Target, a type II toxin-antitoxin system RelE family toxin from Corynebacterium: MNLRPSVAWQIEFSPRARKAVRRLDKQVQRRLFQVLGDLSRLNDPRVRGKALVGGMSGLWRWRVGDYRVIAEIQDDTVTVLVVDVGHRGEIYR

Starting nanobody, numbered sequentially along the chain: EVQLVESGGGLVQPGGSLRLSCAASGRTSSISTMAWFRQAPGQEREFVAGINWSSGSTLYADSVRGRFTNSRDNSKNTLYLQMNSLRAEDTAVYYCAADDRNYPGIISEDFAYDYWGQGTLVTVSS

The structures here are computed rather than measured, so every effect on binding is a prediction.

## Mutant 1: Y103H/G105F/D110A/F111L

The CDR3 combination Y103H/G105F/D110A/F111L is predicted to be strongly deleterious. In the starting design, binder F111 lies against target F13, R18, V21, R22 and F33, binder Y103 also meets F33, and binder D110 forms a salt bridge with target R22. Binder G105 only grazes target I11. The mutant cannot be placed reliably, and the loss cannot be traced to any one mutation. The starting design stays.

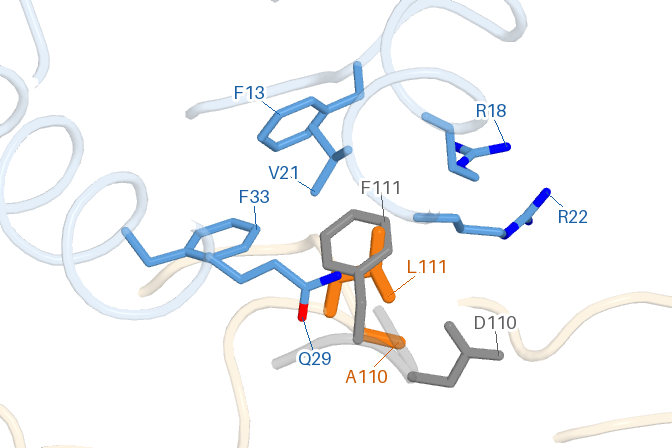
F111L and D110A near target F13, R18, R22 and F33, with old side chains in gray, new ones in orange and target residues in blue. Dashes in these pictures mark polar contacts in a single prediction; the text follows the consensus of the predictions, so the two can differ.

## Mutant 2: D100S/R101L/I107M/E109Y

D100S/R101L/I107M/E109Y, also in CDR3, is predicted to be beneficial and becomes the best design so far. Binder R101 sat near the like charge of target R30, whereas L101 rests on target F33. Binder M107 gains contact with target I11 and F33. Binder Y109 trades a salt bridge with target R18 for hydrogen bonds to E12 and the F13 backbone, while D100S gives up a salt bridge with target R30.

The pose shifts, moving binder Y103 from target F33 to I11 and S40. Nonpolar contacts and hydrogen bonds appear to outweigh the lost ion pairs, although the credit belongs to the set.

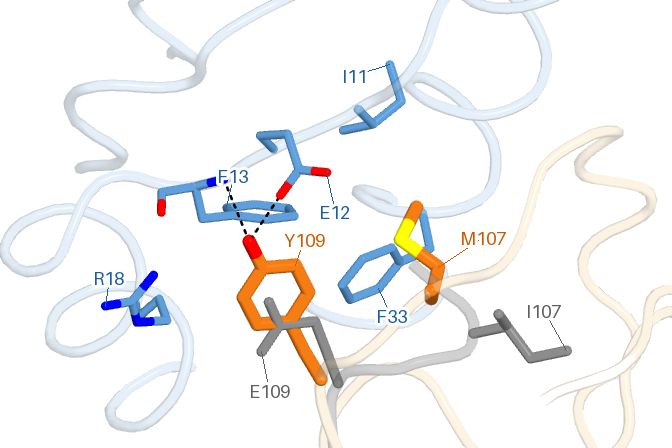
E109Y and I107M beside target I11, E12, F13, R18 and F33.

## Mutant 3: S29F/L101D/Y109E/A112V

Against this new design, S29F/L101D/Y109E/A112V is predicted to be deleterious and is dropped. Binder D101 loses the leucine's contact with target F33, and binder E109 regains the salt bridge to target R18 at the cost of the tyrosine's hydrogen bonds. Binder V112 touches target F33 as alanine did, and CDR1 position 29 stays off the target. The pose also shifts, so positions 101 and 109 are only the likeliest causes.

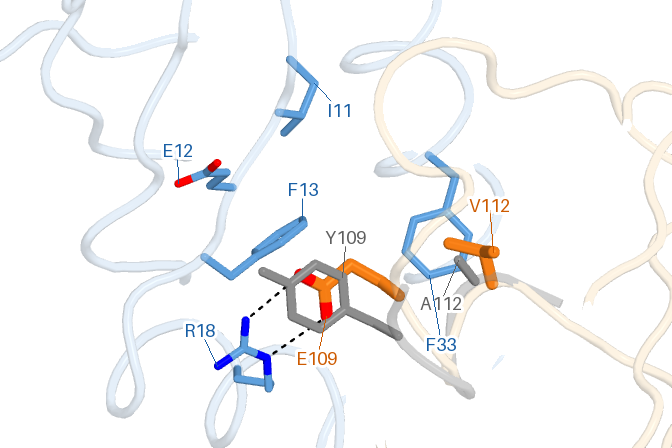
Y109E and A112V with target E12, F13, R18 and F33.

## Mutant 4: Y109E

On its own, Y109E is predicted to be deleterious. The glutamate still lies against target F13 and R18 and pairs with the arginine's charge, but the hydrogen bonds to target E12 and the F13 backbone disappear. Tyrosine probably suits this strand because it combines a broad ring with a hydroxyl donor, whereas a carboxylate may be repelled by E12. The binder keeps Y109.

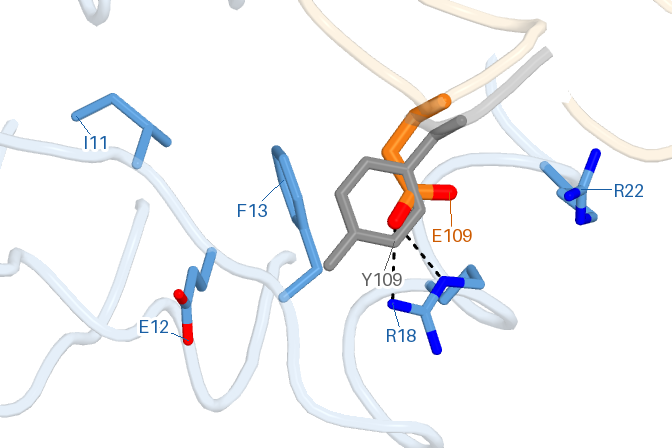
Y109E next to target E12, F13 and R18.

## Mutant 5: P104I

The CDR3 mutation P104I is predicted to be deleterious. Proline sits against target A8, S40 and R41, while isoleucine finds no lasting partner. Nearby, binder Y103 loses its hydrogen bond to the target I11 backbone, and binder M107 leaves target I11 and F33. New contacts, including a hydrogen bond from binder S100 to target R30, do not compensate. Proline, which may hold the loop in shape, is retained.

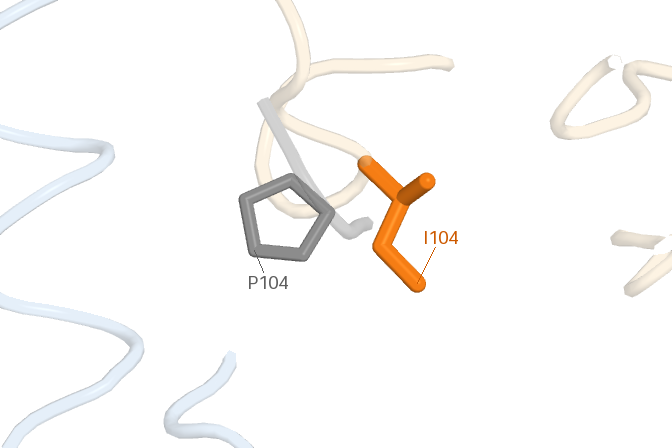
P104I, with the old binder laid onto the new pose and no target residue close enough to draw.

## Mutant 6: P104W/Y109I

For P104W/Y109I, the predicted effect is strongly deleterious, and neither mutation is kept. The pair replaces the compact proline beside target A8, S40 and R41 with a bulky ring system and removes the hydroxyl near target E12. Either could plausibly hurt, but there is no dependable pose to show what the new side chains do.

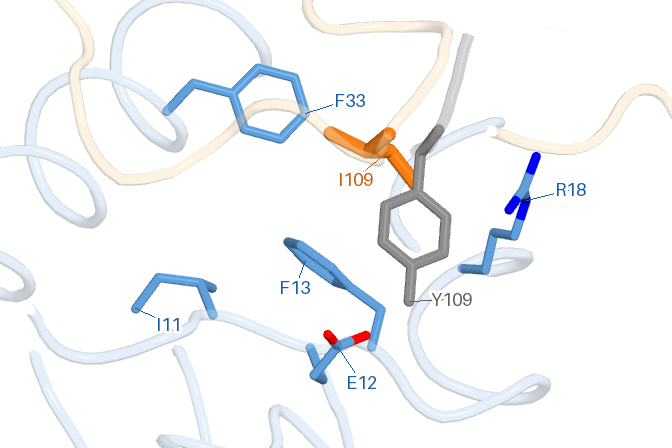
Y109I near target I11, E12, F13 and R18.

## Mutant 7: N102K/D110Q

N102K/D110Q in CDR3 is predicted to be strongly deleterious and is discarded. Binder N102 had a backbone hydrogen bond to target R41, and binder D110 a salt bridge with target R22. Both mutations make the loop more positive beside target arginines. Electrostatics is therefore a reasonable explanation, though the mutant's placement is too uncertain to confirm it.

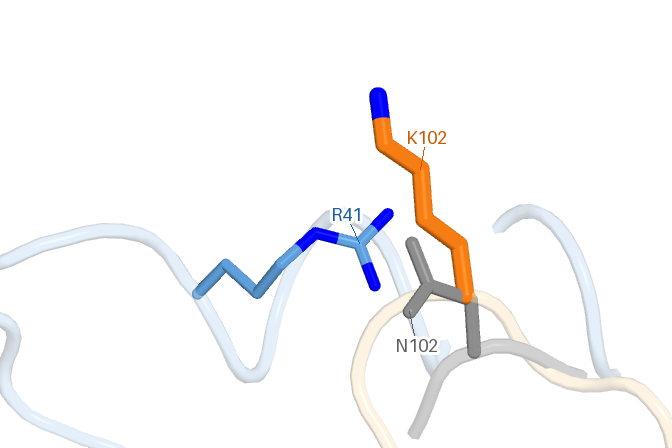
N102K beside target R41, with the mutant laid onto the earlier design's pose.

## Mutant 8: F111S

The single mutation F111S is predicted to be deleterious. Phenylalanine covers the patch formed by target F13, R18, V21, R22 and F33. With serine, the binder adopts a different pose in which this residue meets target P15 instead. A small polar side chain seems unable to anchor the loop on that patch, and binder F111 stays.

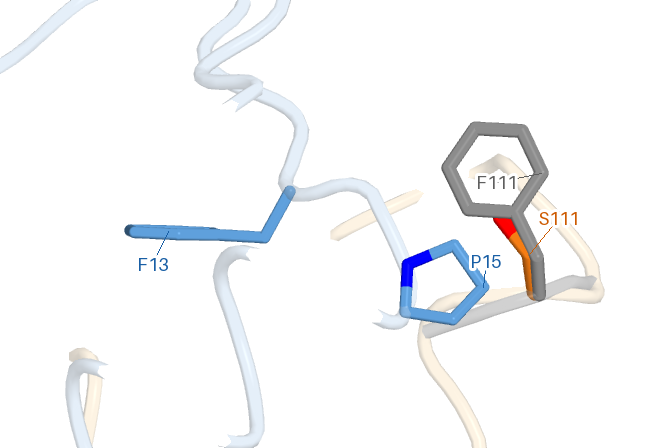
F111S with target F13 and P15, the old binder laid onto the new pose.

## Mutant 9: Y103T/P104R/Y109F/F111S

Together, Y103T/P104R/Y109F/F111S are predicted to be deleterious, leaving the best design so far unchanged. In a shifted pose, binder F109 takes over much of the patch that F111 occupied, and binder S111 hydrogen bonds to target Q29. Binder R104 forms a salt bridge with target E12 and a backbone hydrogen bond with I11. The hydrogen bonds of both binder tyrosines are gone, however, and refilling the patch with another ring apparently does not make up for the changes.

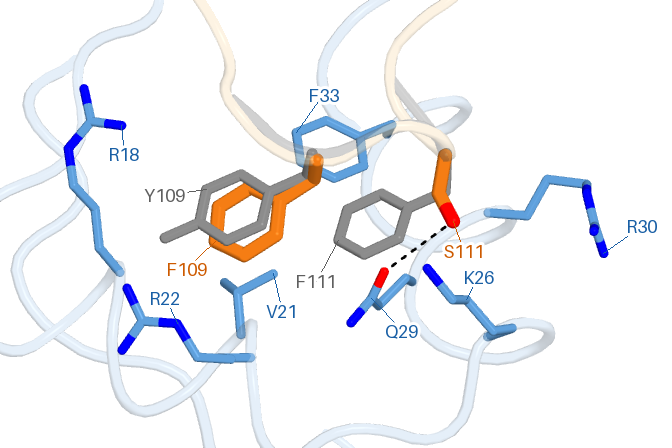
F111S and Y109F among target R18, V21, R22, Q29 and F33, the old binder laid onto the new pose.

## Mutant 10: D99F

D99F, near the start of CDR3, is predicted to be beneficial and is carried forward. The aspartate paired with target R30 in the starting design but has no stable partner in the best design so far. Phenylalanine only brushes target F33, while binder L101 gains contact with target Q34. The gain may come from shedding an unpaired charge or from seating L101 better.

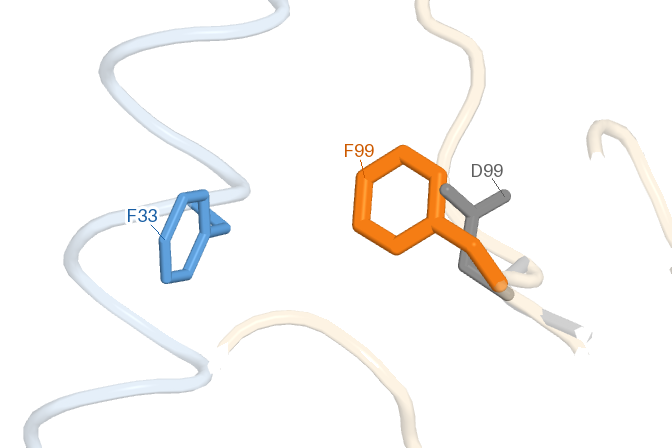
D99F near target F33.

## Mutant 11: L101D

L101D is predicted to be strongly deleterious. Leucine lies against target F33 and Q34, whereas aspartate makes only glancing contact with them and with target R30. The two side chains are similar in size, which suggests that nonpolar character is what matters beside the target's aromatic ring, even with an arginine nearby. Leucine remains.

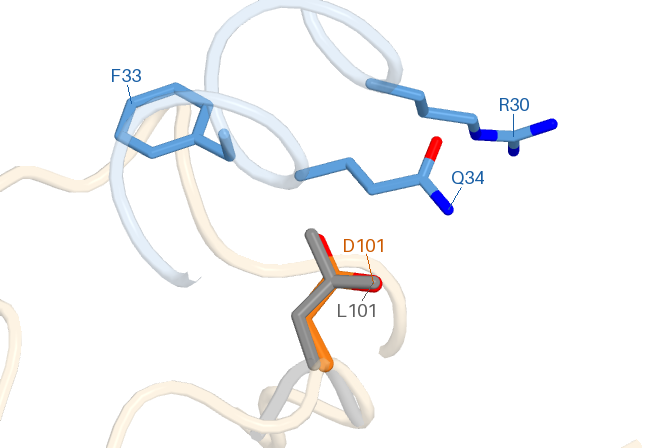
L101D facing target R30, F33 and Q34.

## Mutant 12: F111I

The prediction for F111I is neutral, so phenylalanine is kept. Isoleucine still reaches target R22 and F33 but loses R18, V21 and the backbone hydrogen bond to K26. Elsewhere, binder S108 replaces Y109 as the partner of target E12, binder I106 gains a backbone hydrogen bond to target Q10, and binder M107 loses its contacts. These exchanges seem to balance, and unlike serine, a smaller hydrophobic residue is tolerated.

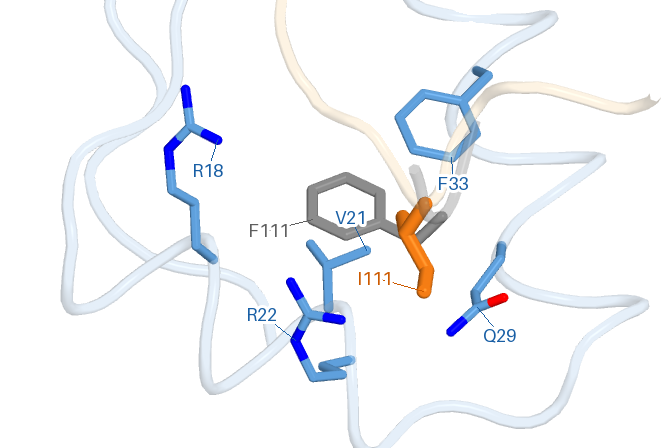
F111I with target R18, V21, R22 and F33.

## Mutant 13: G105Q

In the middle of CDR3, G105Q is predicted to be beneficial and joins the best design so far. Glycine made no persistent contact. Glutamine lies along target Q10 and I11 and hydrogen bonds to the I11 backbone. Binder Y103 gives up that backbone and bonds instead to those of target F33 and G37. The amide appears to satisfy the target's strand while freeing the tyrosine to engage the helix.

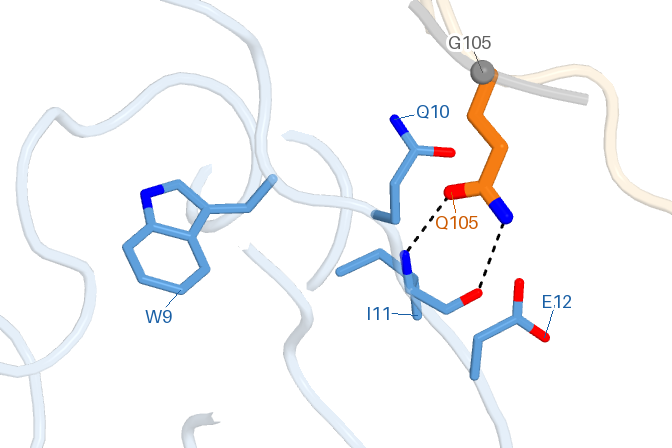
G105Q along target W9, Q10, I11 and E12.

## Mutant 14: S55D

S55D, in CDR2, is predicted to be neutral and is not adopted. Neither serine nor aspartate contacts the target consistently, so the added negative charge is probably too far from the target's basic residues to matter.

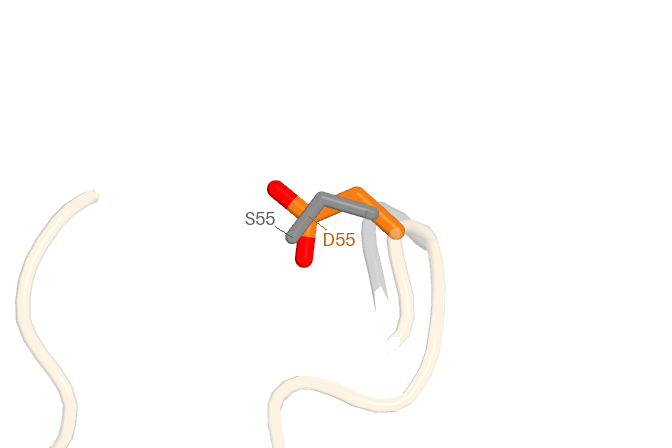
S55D, with no target residue near enough to draw.

## Mutant 15: M107I

The reversion M107I is predicted to be deleterious. Both side chains touch target F33, but with isoleucine, binder Y103 loses its hydrogen bonds to the backbones of target F33 and G37. Flexible, unbranched methionine may permit a loop arrangement that beta-branched isoleucine disturbs. Methionine is kept.

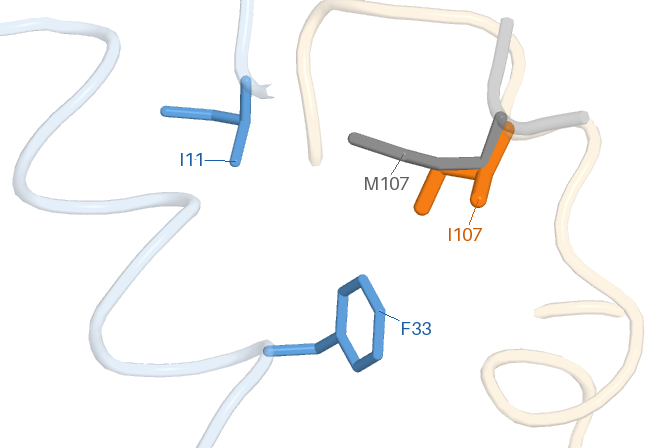
M107I beside target I11 and F33.

## Mutant 16: Y103L/Q105D

A strongly deleterious effect is predicted for Y103L/Q105D, which is set aside. Binder L103 still touches target F33 and G37, and binder D105 still touches target Q10 and I11, but neither hydrogen bonds to the target backbone. This fits their chemistry, since neither side chain offers a donor. Binder N102 also loses its bond to target R41. Each mutation's share of the loss is unresolved.

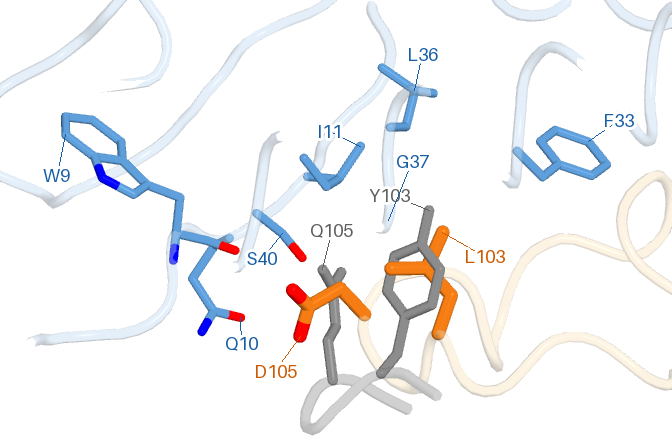
Y103L and Q105D with target Q10, I11, F33, L36 and G37.

## Mutant 17: Q105I

Q105I alone is predicted to be strongly deleterious. Isoleucine preserves the contacts with target Q10 and I11 but loses the hydrogen bond to the I11 backbone. That points to the amide as the source of glutamine's value, although branching near the binder's backbone may add a penalty. Glutamine stays.

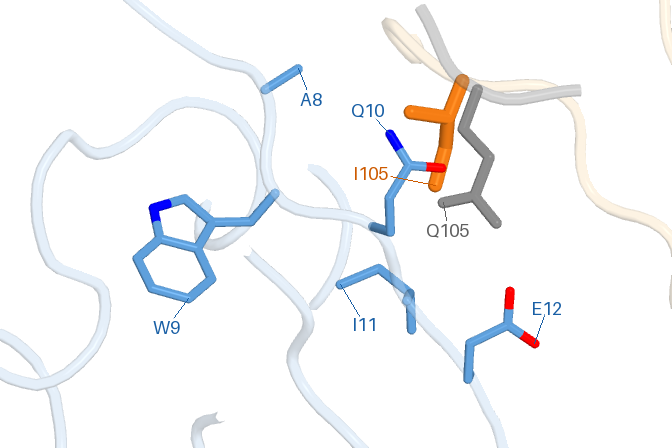
Q105I along target A8, W9, Q10, I11 and E12.

## Mutant 18: S32Y/N52S

S32Y/N52S, in CDR1 and CDR2 respectively, is predicted to be beneficial, and both mutations are kept. Neither position holds a contact with the target before or after, so the contacts do not explain the gain.

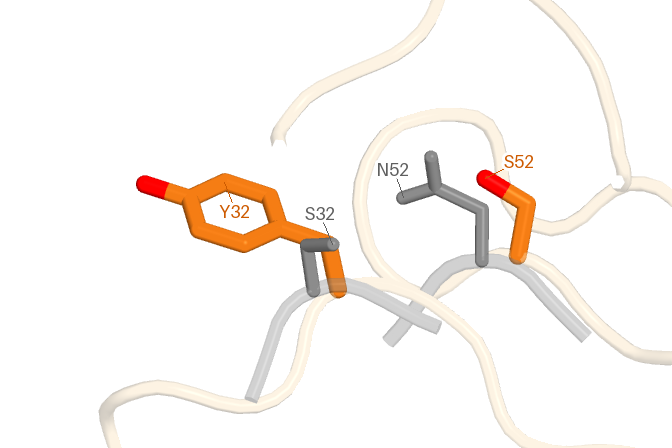
S32Y and N52S, with no target residue close enough to show.

## The final design and what the target wants

Mutant 18 is the best design overall: EVQLVESGGGLVQPGGSLRLSCAASGRTSSIYTMAWFRQAPGQEREFVAGISWSSGSTLYADSVRGRFTNSRDNSKNTLYLQMNSLRAEDTAVYYCAAFSLNYPQIMSYDFAYDYWGQGTLVTVSS

It carries S32Y/N52S/D99F/D100S/R101L/G105Q/I107M/E109Y and is predicted to bind far better than the starting nanobody, through a confidently modelled CDR3 interface.

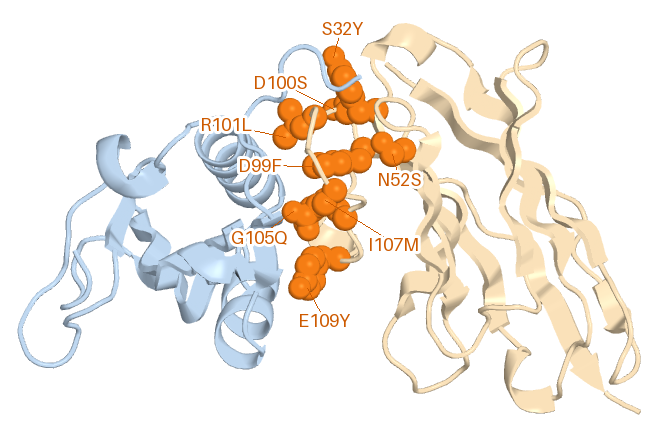
The final complex, with the target in pale blue, the binder in pale orange and side chains that differ from the start as orange spheres.

The predictions favor nonpolar coverage of target F33 and the adjoining patch at F13 and V21. On the binder, that means leucine at 101, methionine rather than isoleucine at 107, and a sizeable hydrophobic residue at 111, where phenylalanine and isoleucine fare alike. At the edge, position 99 prefers phenylalanine to aspartate.

They also favor uncharged side chains that hydrogen bond to the target backbone: binder Y103 to target F33 and G37, binder Q105 to target I11, and binder Y109 to target F13 as well as the E12 side chain. Binder P104 is worth keeping, as are N102 and D110 opposite target R41 and R22, although N102 and D110 were only changed in combinations.

The predictions argue against aspartate at binder position 101, glutamate at 109, isoleucine at 104 or 105, and serine at 111. Although this surface is rich in arginine, none of the mutants that add an acidic residue is predicted to improve binding.